# Designing a minibinder for MraZ

The target is the bacterial transcriptional regulator MraZ.

Target sequence: MFRGINVINLDAKGRLGIPTRYRMPLQKEANGHLVVTIDTEEHCLLLYPLPAWKEIEQKIESLPSFNRVTRRIQRLLIGHATELELDGSGRILLPSLLRVYAELDKRVMLIGQGKKFEIWDETKWDGGRDTWLAEGLGEDSGLPEQLLDLSL

Starting binder: QTVAEVIREIPELLAEAGEDGITEEVLAEIVEDVNLEQFEAILEFFADQVVSAIFDYIRSGSSSTFERFRAYFRAYEILERLYRRRRREEERSQ

In silico complex, binder last:
């Protein structure tokens, strides 16, 4: 179960150092393999240990029929999904296309959310937090789903 | 029935009864009086809702968000089938 908010510098090549406290669980549970994809409602990235991503893929593949919506889902999720591996220094290299999508600059937020992480540009995250605090908590707040559940 | 009434009524039905409350008979009655242009607008609305629902599941990983996704997905499948049938019927009547 991954928890916590981390501010991390993204290096010039687009590498992100995974905080040390997450590395042993990621090695043990995923052999250091991760998958990154996009979130279409927020301009952020979703980062999963490979086994957790495989569970999601299997549920999508088990859908009873294919139609234009199924193809749209597959294009958005599977088409943007990229397998990553922790390097010897505990870093991952974020694909440049995905860094552009999430508008990542020098500082990013890595947010643990149970079975996965979110990656946000720090400025975008701070701006979103100010908005949802001003408007109250809800589905449009930009808060992680797990935080909304805990606020019950 | 207007587009606004349909896009309100079907989500209310899904929230109340889930996937099991969604049948071709029920949805056919809800869209009985819409024309093809309105029906196309309804389909696009629910296509967007299905995509939104799967991303809710991806973010949360919870079974309840997956169940909500399945309910919207089934509603979309049925609506698309009803739309295609109505379109064929109107083409033949011309």
């Amino acid at each position: 179960m991954f928890r916590g908010i981390n501010v991390i510098n993204l290096d010039a090549k687009g590498r992100l150092g995974i905080p040390t406290r997450y590395r042993m669980p990621l090695q043990k549970e995923a052999n250091g393999h991760l998958v990154v994809t996009i979130d279409t409602e927020e301009h952020c990235l979703l980062l999963y240990p490979l086994p957790a991503w495989k569970e999601i893929e299997q549920k999508i593949e088990s859908l009873p029929s294919f139609n234009r919506v199924t193809r749209r889902i597959q294009r958005l999720l599977i088409g943007h999904a990229t397998e990553l591996e922790l390097d010897g220094s505990g870093r991952i290299l974020l694909p440049s296309l995905l860094r552009v999508y999430a508008e990542l600059d020098k500082r990013v937020m890595l947010i643990g959310q149970g079975k996965k992480f979110e990656i946000w540009d720090e400025t975008k995250w701070d701006g979103g937090r100010d908005t949802w605090l001003a408007e109250g908590l809800g589905e449009d707040s930009g808060l992680p789903e797990q935080l909304l559940d805990l606020s019950l | 029935q207007t587009v606004a009434e349909v896009i309100r009524e079907i989500p209310e039905l899904l929230a109340e009864a889930g996937e099991d409350g969604i049948t071709e008979e029920v949805l056919a009655e809800i869209v009985e009086d819409v024309n093809l242009e309105q029906f196309e607008a309804i389909l696009e609305f629910f296509a967007d809702q299905v995509v939104s629902a799967i991303f809710d599941y991806i973010r949360s990983g919870s079974s309840s968000t997956f169940e909500r996704f399945r309910a919207y997905f089934r509603a979309y499948e049925i609506l698309e089938r009803l739309y295609r049938r109505r379109r064929r019927e109107e083409e033949r009547s011309q």

All structures and binding outcomes here come from computation, and none has been measured.

## F55Y

Phe55, in the binder's third helix, rests against target Thr40, Leu76 and Leu77. What happens if its ring gains a hydroxyl?

Prediction: Binding is about the same, and the starting binder remains the template. Tyrosine keeps target Thr40 and Leu77 but loses Leu76, so the site seems to tolerate the hydroxyl without rewarding it.

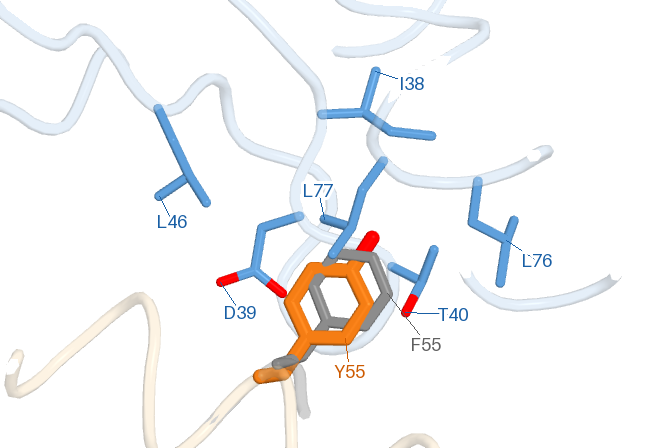
F55Y near target Thr40, Leu76 and Leu77, with the old side chain gray, the new one orange and target residues blue. These views use one predicted model apiece and draw its polar contacts as dashes; a bond that most other predictions lack is treated as absent in the text.

## E80P

Glu80, in the binder's fourth helix, only grazes target Asn67. How does proline fare here?

Prediction: The design underperforms in silico and is dropped. Pro80 finds no lasting contact, while binder Glu44 loses its salt bridge to target Arg72 and binder Tyr76 leaves target Asn67. Proline lacks a backbone amide hydrogen and probably disturbs the helix.

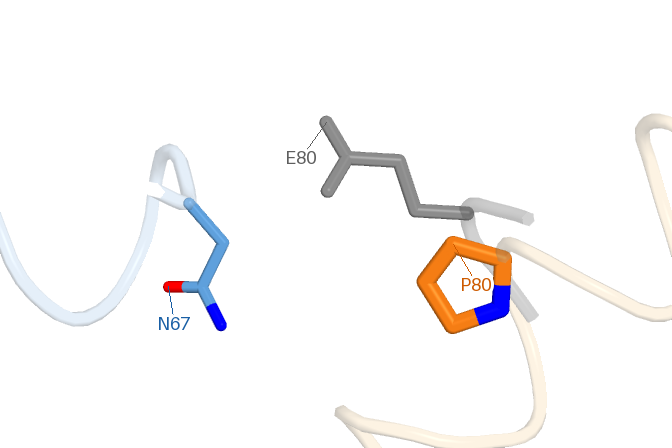
E80P beside target Asn67.

## V50I/F66W

Binder Val50 touches target Val69, and binder Phe66 lies against target Lys59. Does enlarging both matter?

Prediction: The modelled interaction is essentially unchanged, so the template stands. Both larger residues keep the same partners, suggesting that the bulk fits but adds little.

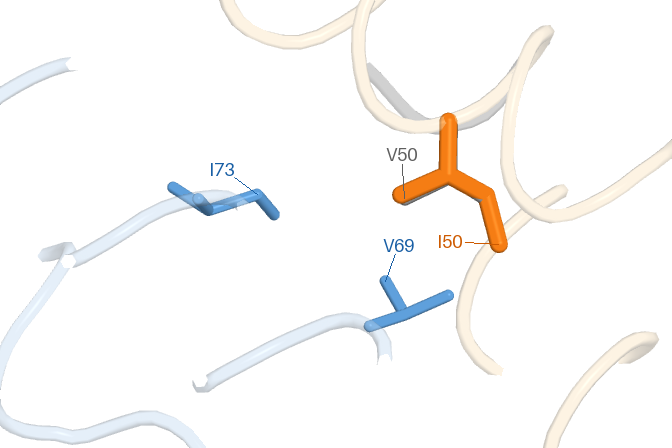
V50I with target Val69 and Ile73.

## F55Y/Y57D

Binder Phe55 meets target Thr40, Leu76 and Leu77, while binder Tyr57 leans on target Lys59. What comes of pairing tyrosine at 55 with an acid at 57?

Prediction: This design is predicted to bind worse and is set aside. Tyr55 hydrogen-bonds to the backbone of target Leu77, but Asp57 holds no steady contact. Since F55Y alone was neutral, Y57D is the likely cause: the lysine's hydrocarbon stem may suit a ring better than a short acid.

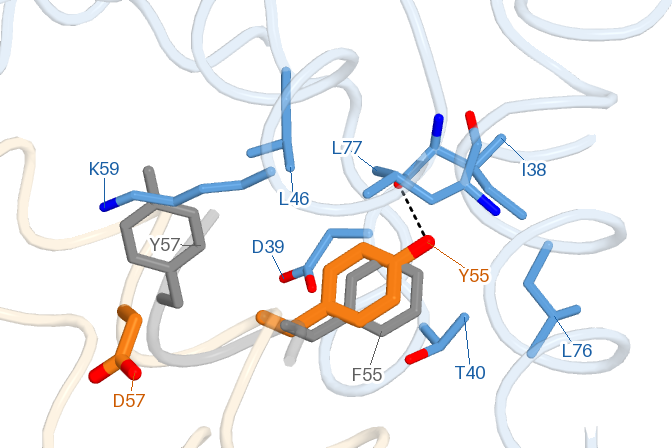
F55Y/Y57D with target Thr40, Lys59 and Leu77.

## F69M

In the binder's fourth helix, Phe69 sits against target Leu63. Can methionine stand in?

Prediction: The modelled interaction gets far weaker, and the swap is rejected. No reliable bound arrangement emerges, so contacts cannot explain the loss. The rigid ring may provide support that a flexible chain cannot.

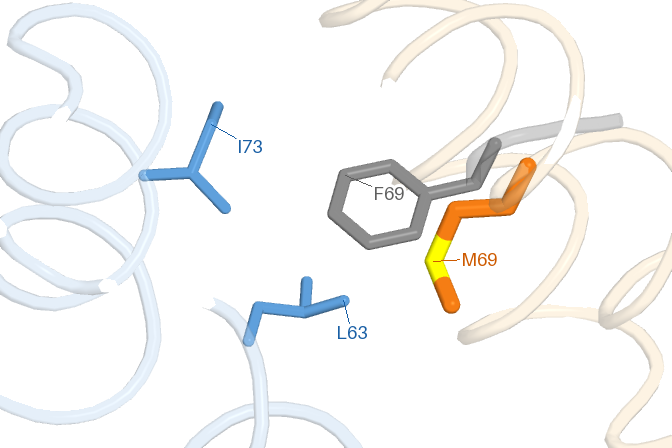
F69M near target Leu63 and Ile73.

## I58V/F69I

Binder Ile58 touches target Tyr48, Ile56 and Leu77, and its backbone hydrogen-bonds to that tyrosine. Binder Phe69 covers target Leu63. What if both shrink?

Prediction: The pair is predicted to bind more weakly, leaving the template as it was. Val58 loses target Ile56, Ile69 keeps target Leu63, and binder Ser52 loses its hydrogen bond to target Glu41. Given F69M, removal of the ring is a plausible cause, though neither swap is isolated.

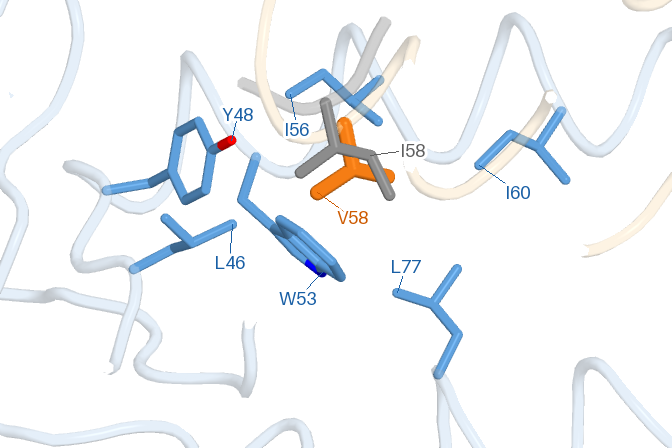
I58V with target Tyr48, Ile56 and Leu77.

## F73Y/E77D

Binder Phe73 contacts Leu63 and Pro64 in a target loop, where binder Glu77 hydrogen-bonds to Ser65. How does that loop take an added hydroxyl and a shorter acid?

Prediction: The design outperforms in silico and becomes the template. Tyr73 retains the ring's contacts, adds target Val69, and hydrogen-bonds to target Thr70 and the Ser65 backbone. Asp77 bonds to both Ser65 and Asn67 of the target. The pair probably helps by satisfying the loop's polar groups.

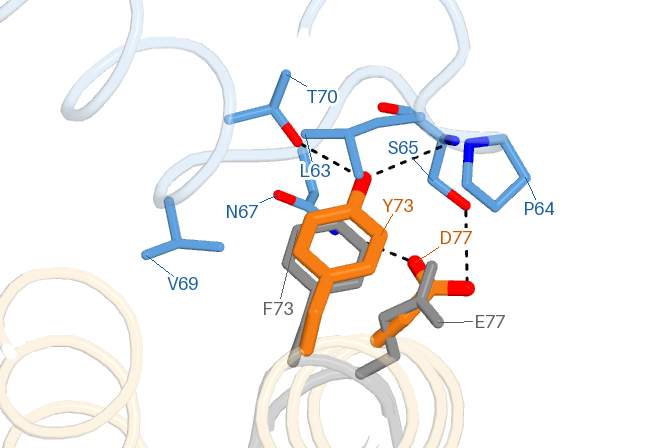
F73Y/E77D with target Leu63, Pro64, Ser65, Asn67 and Thr70.

## D56R/F66W

Binder Asp56 lies near target Glu41, another negative charge, and binder Phe66 touches target Lys59. What follows from reversing the charge and enlarging the ring?

Prediction: This design is predicted to bind more tightly, and both swaps enter the template. Arg56 forms a salt bridge with target Glu41, while binder Arg59 shifts from that glutamate to target Glu118. Trp66 stays on target Lys59. F66W changed little alongside V50I, so turning repulsion into attraction is the likelier explanation.

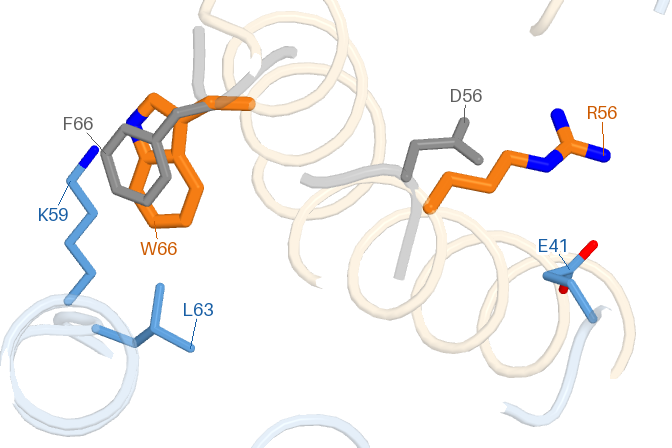
D56R/F66W with target Glu41 and Lys59.

## D77N/E80L

Binder Asp77 hydrogen-bonds to target Ser65 and Asn67, and binder Glu80 rests against that asparagine. Does removing both charges make a difference?

Prediction: The modelled interaction gets weaker, and neither swap is kept. Leu80 still touches target Asn67, but Asn77 loses target Ser65 and binder Tyr76 slips off the asparagine. A looser hold on the loop may be responsible.

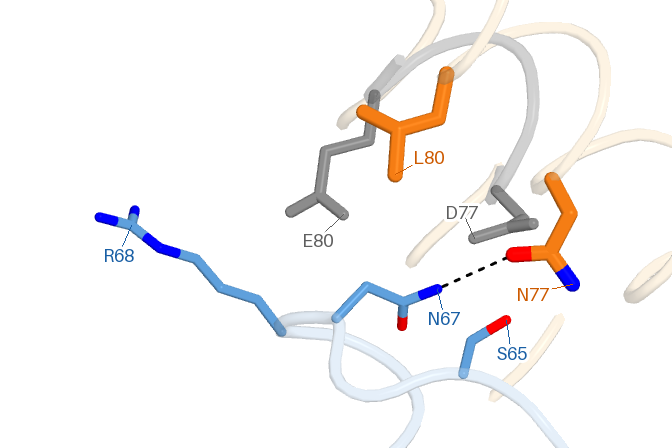
D77N/E80L with target Ser65 and Asn67.

## F55I/R68W

Binder Phe55 now spans target Asp39, Thr40, Leu76 and Leu77, whereas binder Arg68 has no stable partner on the target. What do isoleucine and tryptophan do in their places?

Prediction: They underperform in silico and are discarded. Ile55 merely brushes target Asp39 and Thr40, and Trp68 makes no lasting contact. Binder Tyr73 and Asp77 also lose their bonds to target Ser65. Isoleucine probably lacks the ring's reach toward the leucines.

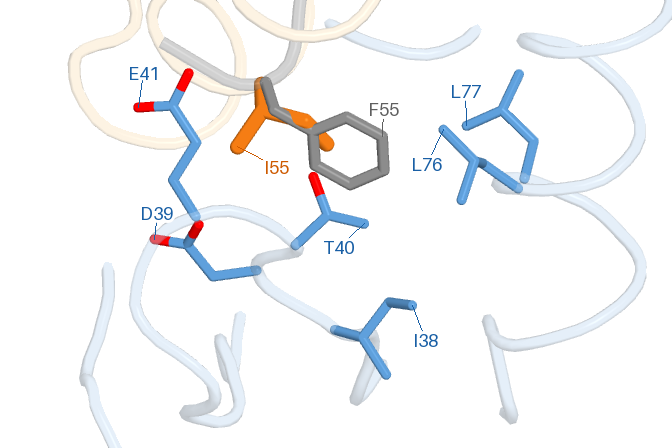
F55I with target Asp39, Thr40, Leu76 and Leu77.

## I58Y/D77N

Binder Ile58 nestles among target Leu46, Ile56 and Leu77, with a backbone bond to target Tyr48. Binder Asp77 holds target Ser65 and Asn67. How do a ring and an amide compare?

Prediction: The design is predicted to bind far worse, so the template stays. Asn77 keeps both partners, while Tyr58 reaches target Ile60 but loses Leu46 and the bond to Tyr48. The ring may be too bulky to let the backbone approach.

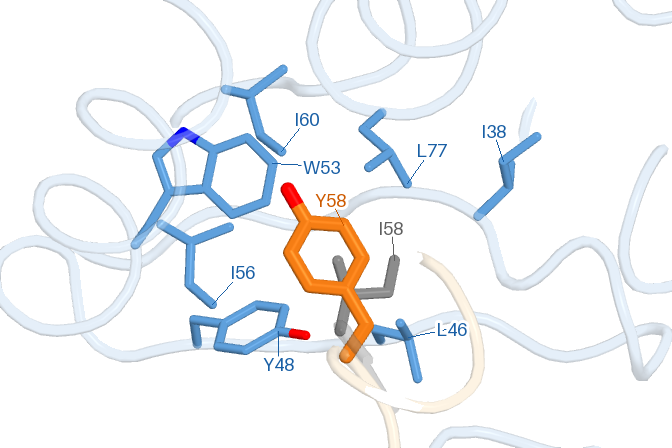
I58Y among target Leu46, Tyr48, Ile56, Ile60 and Leu77.

## I58A

Binder Ile58 again starts against target Leu46, Ile56 and Leu77, bonded to target Tyr48. What if only a methyl group is left?

Prediction: Alanine is predicted to bind better and joins the template. It keeps target Leu77 and the backbone bond to Tyr48. Binder Tyr57 gains target Ile56, though it loses a hydrogen bond to Lys59. A small residue may let the helix settle more comfortably, but the contacts alone do not explain the gain.

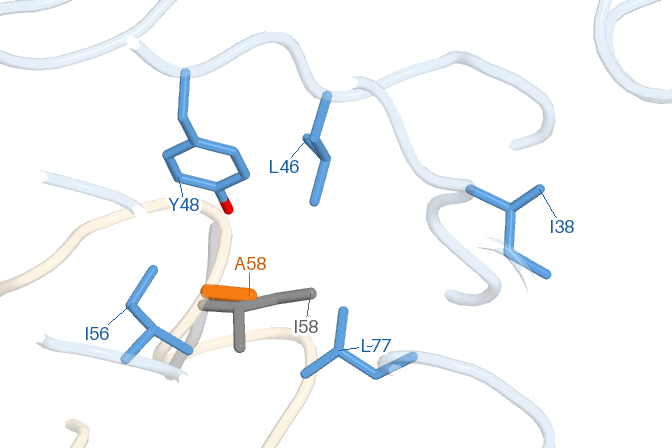
I58A with target Leu46, Tyr48, Ile56 and Leu77.

## E44D/Y73R

Binder Glu44 forms salt bridges with target Arg68 and Arg72. Binder Tyr73 lies against target Leu63, Pro64 and Val69 and bonds to Ser65 and Thr70. Can aspartate and arginine fill these roles?

Prediction: Together they are predicted to bind more weakly, and the template is retained. Asp44 reaches only target Arg68. Arg73 hydrogen-bonds to target Pro64, Ser65 and Thr70 but gives up the ring's nonpolar contacts. Either loss could account for the result.

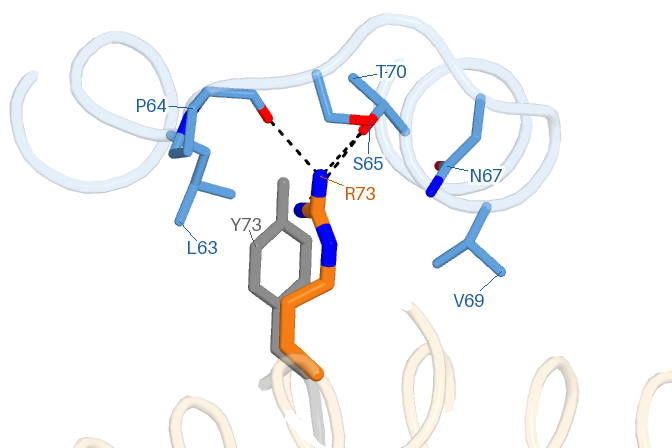
Y73R with target Leu63, Pro64, Ser65, Val69 and Thr70.

## S52H/D77N

Binder Ser52 hydrogen-bonds to target Glu41, as binder Asp77 does to target Ser65 and Asn67. What changes with histidine and asparagine?

Prediction: The design performs about equally in silico and is not adopted. His52 both bonds to and rests against the glutamate, and Asn77 keeps its partners. Binder Tyr76 leaves target Asn67, as in the other D77N designs. This suggests that D77N alone does not explain their weaker predicted binding, unless His52 compensates here.

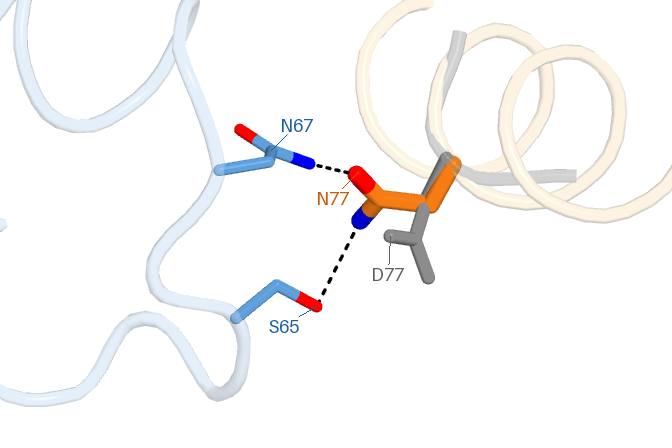
D77N with target Ser65 and Asn67.

## F55L/A58L

Binder Phe55 covers target Asp39, Thr40, Leu76 and Leu77. Binder Ala58 touches that last leucine and bonds to target Tyr48. How does leucine do at both positions?

Prediction: The modelled interaction gets weaker, and both swaps are dropped. Leu58 adds target Leu46 and Ile56, but Leu55 touches only target Glu41, and binder Arg56 loses its salt bridge there. Losing the ring at 55 and restoring bulk at 58 may both contribute.

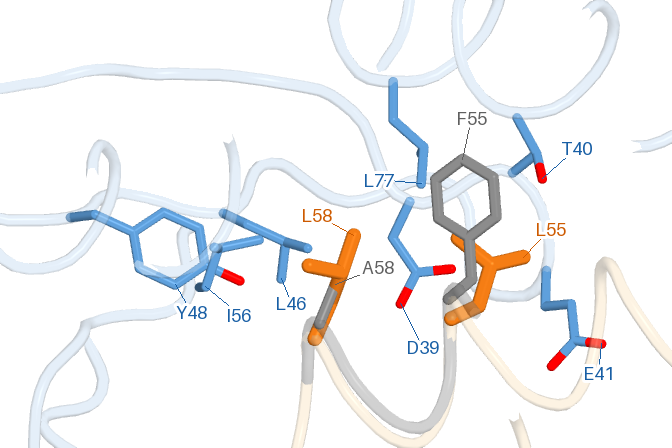
F55L/A58L with target Thr40, Glu41, Leu46, Ile56 and Leu77.

## What MraZ asks of a binder

The best design carries D56R/I58A/F66W/F73Y/E77D and is predicted to bind far more tightly than the starting binder.

Final binder: QTVAEVIREIPELLAEAGEDGITEEVLAEIVEDVNLEQFEAILEFFADQVVSAIFRYARSGSSSTWERFRAYYRAYDILERLYRRRRREEERSQ

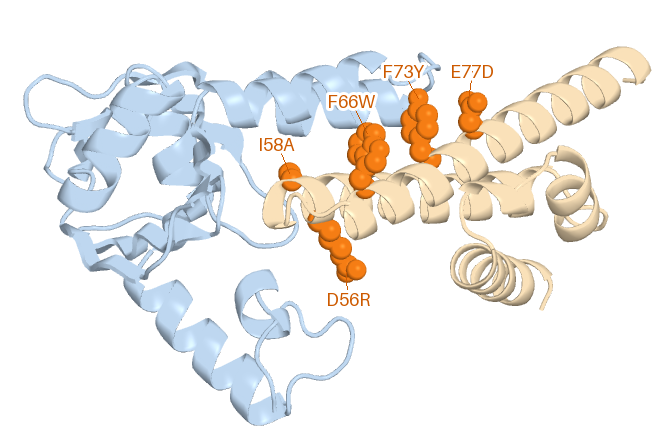
The final complex, with the target pale blue, the binder pale orange and the changed side chains as orange spheres.

Along the binder's third helix, the predictions favor an aromatic ring at 55 against target Thr40 and Leu77, another at 57 against target Lys59, and a small alanine at 58, whose backbone bonds to target Tyr48. They also favor complementary charges: binder Arg56 and Arg59 face target Glu41, Asp39 and Glu118, while binder Glu44 and Asp48 meet the target's Arg68 and Arg72.

In the fourth helix, they favor phenylalanine at 69 against target Leu63, with tyrosine at 73 and aspartate at 77 bonding to the target's Ser65, Asn67 and Thr70. Either phenylalanine or tryptophan seems acceptable at 66.

The predictions argue against removing the rings at binder positions 55, 57, 69 and 73, adding bulk at 58, placing an acid at 56 beside target Glu41, or putting proline at 80, though several of these swaps were seen only in pairs.